# Fitting a nanobody to a Bacillaceae MmcQ/YjbR protein

A surface that mixes small aliphatic side chains, exposed backbone and charged residues poses an awkward chemical problem: a binder must cover the nonpolar parts without leaving buried polar groups unpaired. Here that surface belongs to a predicted DNA-binding protein of the MmcQ/YjbR family from Bacillaceae. All structures and binding effects described are computed, not measured.

Target sequence: MKQMIEEVCMAQVGAVRDVKEEWGGAIRFTVGGKMFAMLGQNRNGDDIVTLKCAPEKVEQYRHDFSSVVQGYYMNKTHWNSVLLQDSDVPTEVMEQMIGHSYACVVAGLPKKVRESLIL

Starting nanobody: QWQLVESGGGLVQAGGSLRLSCTASGFTVNRYSMGWYRQTAGNEREWVAFIMVGGGIVYADSVEGRFTISRDNAKNTVYLQMNSLKPEDTAVYYCAAIVVNLRTGTYTHYWGQGTPVTVSS

Numbering is sequential along each chain and follows no antibody scheme. In the starting model, the nanobody's CDR2 and CDR3 meet around target residues Met10 to Val13, and CDR2 also reaches the helix bearing Tyr102. The framework contacts the target's C-terminal end. Each variant is compared with its parent, the best design so far.

## Beside Gln12 and the target's C-terminus

The variant carrying Val53Ile in CDR2 is predicted to underperform the starting design. Either residue lies against target Ala11 and hydrogen-bonds through its backbone to Gln12. Binder Val58 loses contact with target Ala103, so the extra methyl may shift the loop, although the local contacts explain little.

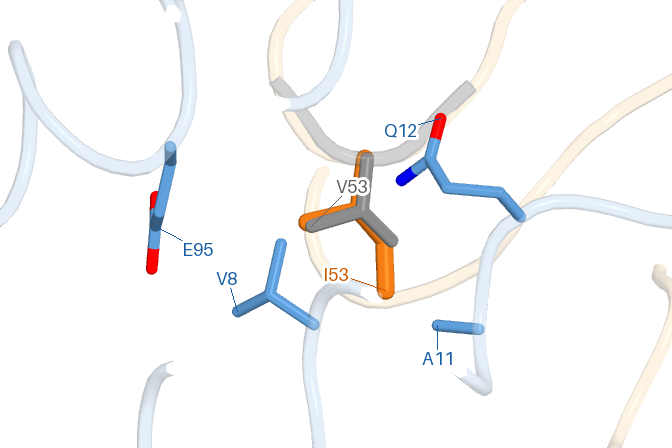
Val53Ile beside target Val8, Ala11, Gln12 and Glu95, with the old side chain gray, the new one orange and target residues blue. These views use one predicted model apiece and draw its polar contacts as dashes; the discussion ignores those that don't recur across predictions.

Altering CDR3 by His109Leu greatly loosens the predicted grip. Histidine rests on target Leu119, whereas the leucine variant cannot be placed reliably. Leucine might seem a natural partner for another leucine, but this chain end may prefer a flat or partly polar neighbour.

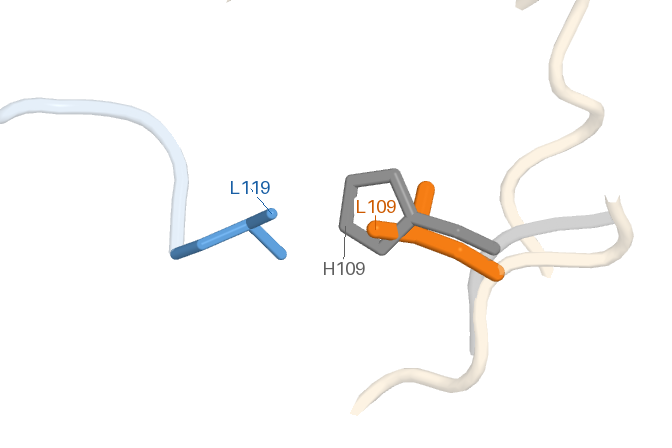
His109Leu with target Leu119.

The sequence containing Met52Thr is predicted to bind more tightly and becomes the parent. This CDR2 methionine touches target Gln12, Val13 and Tyr102, while threonine keeps only Tyr102, and binder Tyr107 also leaves target Gly14. Added contact therefore cannot explain the gain. Perhaps a short, less flexible side chain fits more easily between the target's loop and helix.

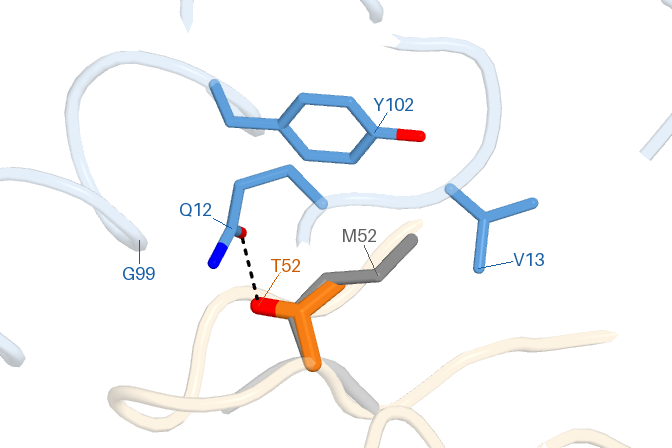
Met52Thr among target Gln12, Val13, Gly99 and Tyr102.

With Thr52Tyr, predicted performance falls far below the new parent's. Threonine sits against target Tyr102, but tyrosine yields no dependable complex. Taken with the methionine result, this suggests limited room.

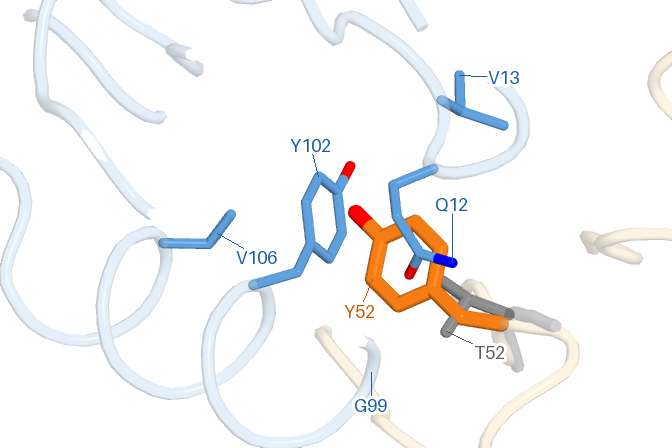
Thr52Tyr laid onto the parent's pose, near target Gln12, Val13, Tyr102 and Val106.

Val53Asn sharply weakens the modelled hold. Valine provides nonpolar contact with target Ala11 alongside its backbone bond to Gln12, and with asparagine the binding mode becomes uncertain. An amide probably costs too much to strip of water beside an alanine methyl.

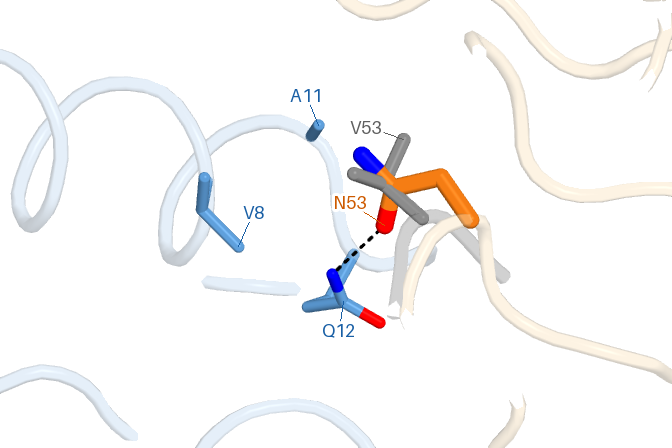
Val53Asn with target Val8, Ala11 and Gln12.

## CDR2 along the Tyr102 helix

The Val58Met variant is expected to bind much more loosely. Valine covers target Ala103 and Val106, while methionine leaves the complex unresolved. A compact, branched side chain may suit this helical face better than a long, flexible one.

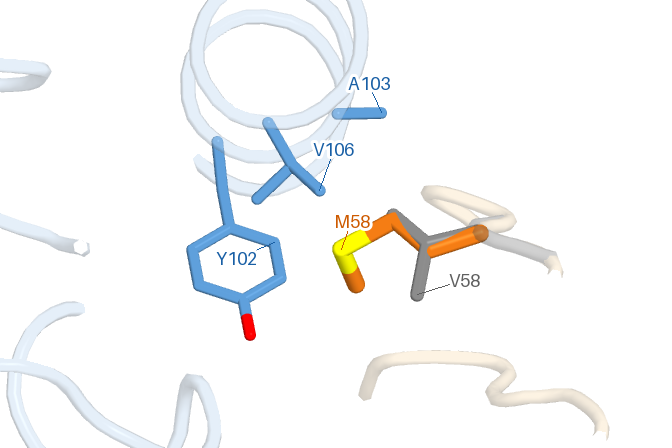
Val58Met superimposed on the parent's pose, with target Tyr102, Ala103 and Val106.

Gly56Lys trails the parent by a wide margin in the prediction. Glycine only grazes target Gly99 and Ala103, and no convincing arrangement emerges with lysine. Sparse contact need not mean spare room: the loop may pass too close to the helix to accept a long side chain.

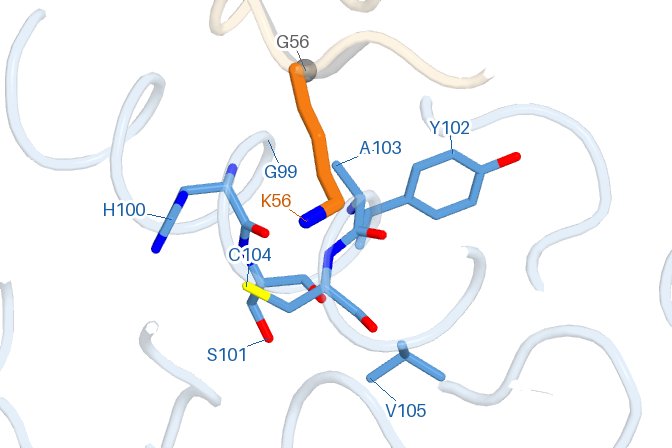
Gly56Lys laid onto the parent's pose, along target residues Gly99 to Val105.

Changing the same loop by Gly54Lys also greatly loosens the computed grip. Glycine lies just within reach of target Glu95 and Gln96, so a salt bridge looks plausible, yet the variant finds no trustworthy placement. Glycine's size or backbone freedom probably matters more than the nearby charge.

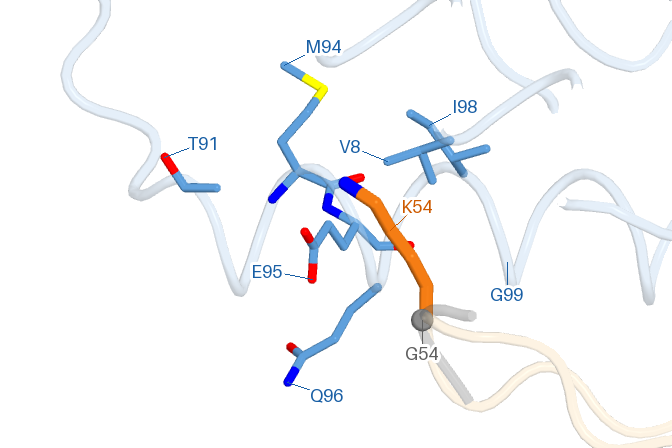
Gly54Lys overlaid on the parent's pose, near target Val8, Glu95, Gln96 and Gly99.

## Around Ala11 and the neighbouring helix

With Ser33Asp in CDR1, predicted binding is far weaker. Serine brushes target Ala11 and Val13, and aspartate gives no well-defined complex. Neither target side chain could compensate a buried carboxylate, which is a likely cause.

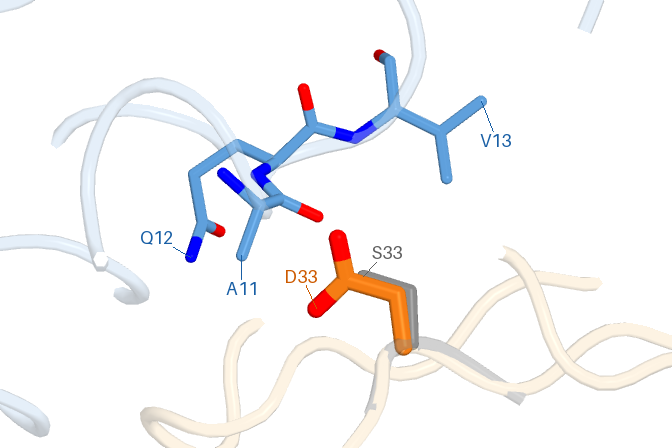
Ser33Asp placed on the parent's pose, with target Ala11, Gln12 and Val13.

Val53Ile, now made alongside Thr52, is predicted to outperform the parent and is carried forward. The backbone bond to target Gln12 persists, but the Ala11 contact goes, as does that between binder Trp47 and target Leu119. These losses do not account for the improvement. Only residue 52 distinguishes this variant from the earlier Val53Ile, so the neighbours appear coupled, with threonine perhaps letting the loop accommodate isoleucine.

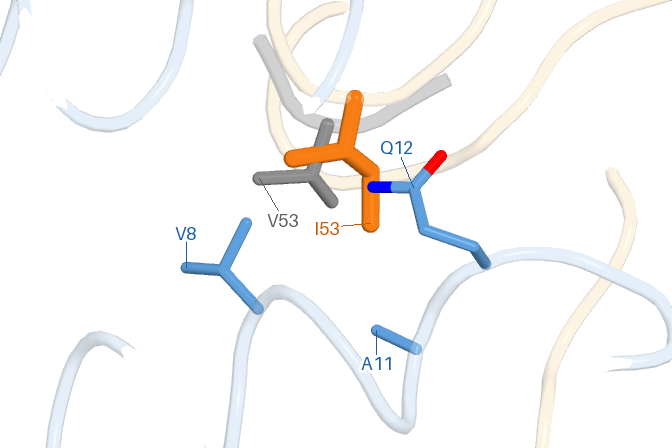
Val53Ile with target Val8, Ala11 and Gln12.

Val58Ile leaves the modelled grip about as it was, and the parent keeps valine. Isoleucine retains target Ala103 and Val106 and adds Tyr102. Unlike methionine, it preserves valine's β-branching, which may be why it is tolerated, but the added contact brings no clear benefit.

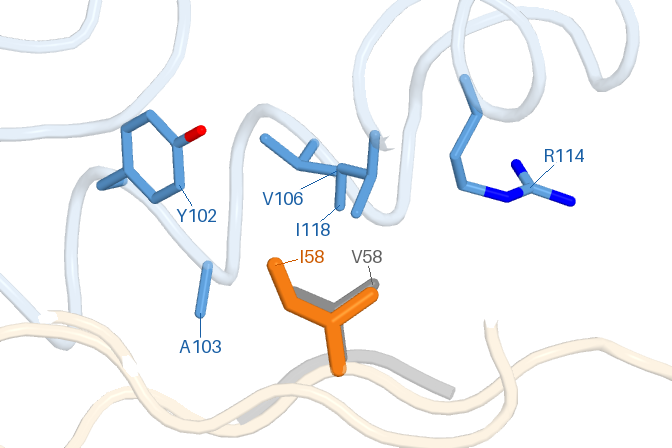
Val58Ile with target Tyr102, Ala103, Val106, Arg114 and Ile118.

## The Val13 loop and the C-terminal segment

The sequence containing Phe50Leu is predicted to bind more tightly and becomes the parent. At this CDR2 position, phenylalanine touches target Val13 and Ile118, while leucine keeps only Ile118. Binder Val100 loses Val13 too. The contacts offer no direct explanation, though a smaller hydrophobe may let the surfaces settle with less strain.

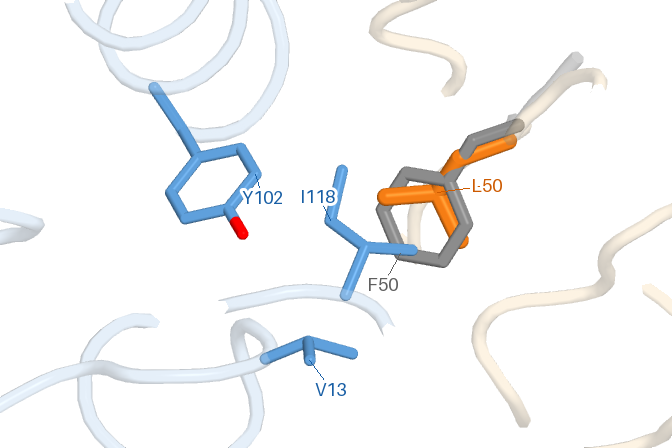
Phe50Leu among target Val13, Tyr102 and Ile118.

His109Tyr underperforms this parent in the calculation. Histidine now only skims target Ile118 and Leu119, whereas tyrosine hydrogen-bonds to the Ile118 backbone and leans on Leu119. Binder Thr52 gains a hydrogen bond to target Gln12, binder Tyr107 trades its bond to the target backbone at Leu117 for one at Gly14, and binder Leu102 leaves target Ala11. The rearrangement of CDR3 may cost more than the new bonds return.

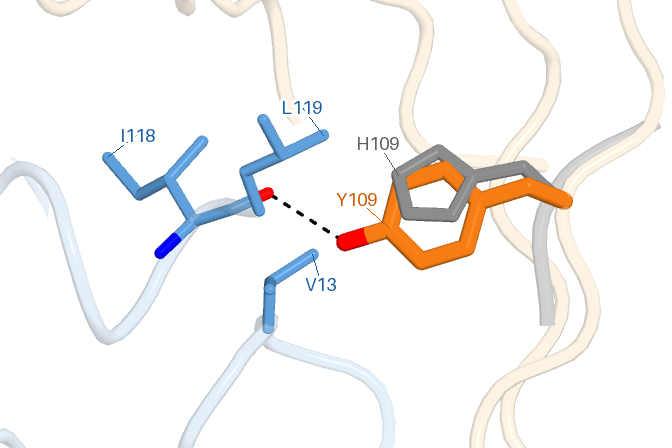
His109Tyr with target Val13, Ile118 and Leu119.

Ser33Lys severely weakens the predicted hold. Serine's light contact with target Ala11 and Val13 gives way to an uncertain binding mode. Since both charges fare badly here, burial of charge or simple bulk is a likelier problem than the sign.

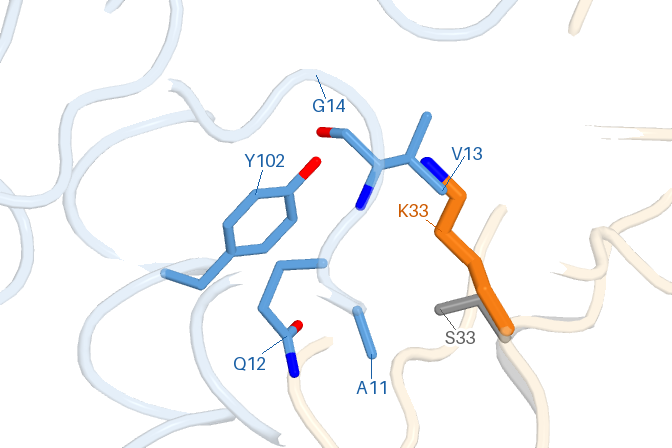
Ser33Lys laid onto the parent's pose, near target Ala11 to Gly14 and Tyr102.

The Val100Met variant is expected to bind far more loosely. In CDR3, valine rests on target Ala11, but methionine scarcely reaches Met10. Binder Leu102 loses target Glu7 and Ala11, and binder Tyr107 switches its hydrogen bond from the target backbone at Leu117 to that at Gln12. The longer side chain seems to unseat its neighbours.

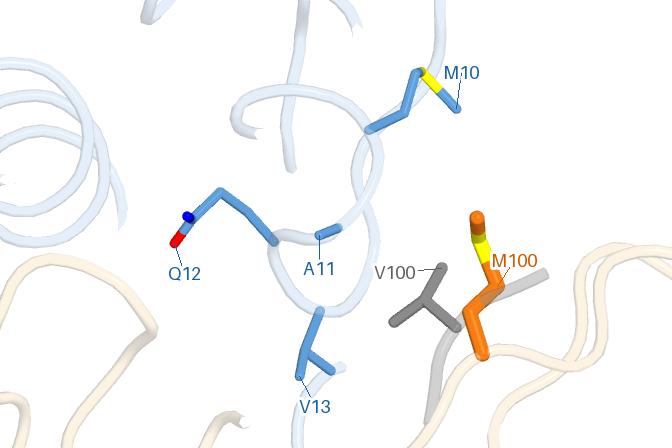
Val100Met beside target Met10, Ala11, Gln12 and Val13.

Leu50Arg falls far short of the parent in the prediction. Leucine lies against target Ile118, and the arginine variant has no reliable docked arrangement. A long, charged side chain is presumably hard to bury on this hydrophobic patch.

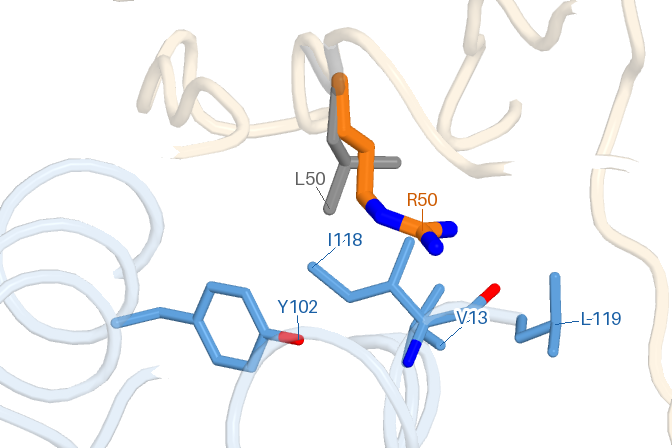
Leu50Arg overlaid on the parent's pose, with target Val13, Tyr102, Ile118 and Leu119.

Altering the binder by Ser33Tyr greatly loosens its computed grip. Where serine lightly meets target Ala11 and Val13, tyrosine leaves the complex poorly defined. Tyrosine is neutral, so charge alone cannot explain this position's intolerance, and size is the simplest common factor.

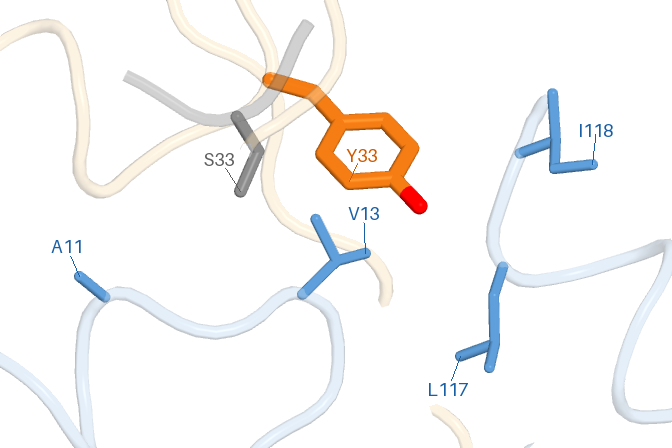
Ser33Tyr with target Ala11, Val13, Leu117 and Ile118.

## The interface as a whole

The best design combines Phe50Leu, Met52Thr and Val53Ile. It is predicted to be far better than the start, with a confidently modelled interface.

Final sequence: QWQLVESGGGLVQAGGSLRLSCTASGFTVNRYSMGWYRQTAGNEREWVALITIGGGIVYADSVEGRFTISRDNAKNTVYLQMNSLKPEDTAVYYCAAIVVNLRTGTYTHYWGQGTPVTVSS

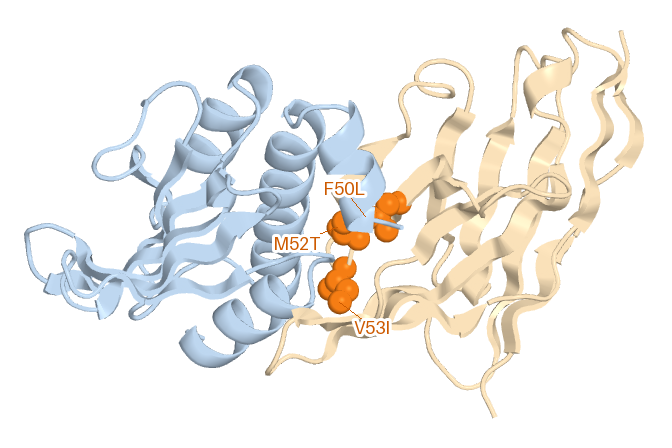
The final complex, with the target pale blue, the binder pale orange and the side chains that differ from the start as orange spheres.

The predictions favor compact side chains in the binder's CDR2: leucine at 50 against target Ile118, threonine at 52 against Tyr102, and valine or isoleucine at 58 over Ala103 and Val106. Binder position 53 bonds through its backbone to target Gln12 and prefers a branched hydrophobe, with isoleucine helping once Thr52 is present.

In CDR3, the favored arrangement keeps Val100 on target Ala11, Leu102 across target Glu7, Met10 and Ala11, and Ile98 and Tyr107 on target Val13, with the tyrosine also bonded to the Leu117 backbone. Framework Tyr37 and Trp47 hold the target's C-terminal segment, and binder Asp61 forms a salt bridge with target Arg114. Of these, only Val100 is tested by substitution.

The predictions also favor leaving binder Ser33, Gly54, Gly56 and His109 alone, however slight their contacts. They argue against bulk at 33 and 52, new charges at 33, 50, 54 and 56, and methionine in place of valine at 58 and 100. On this surface, a comfortable fit appears to matter more than added contacts.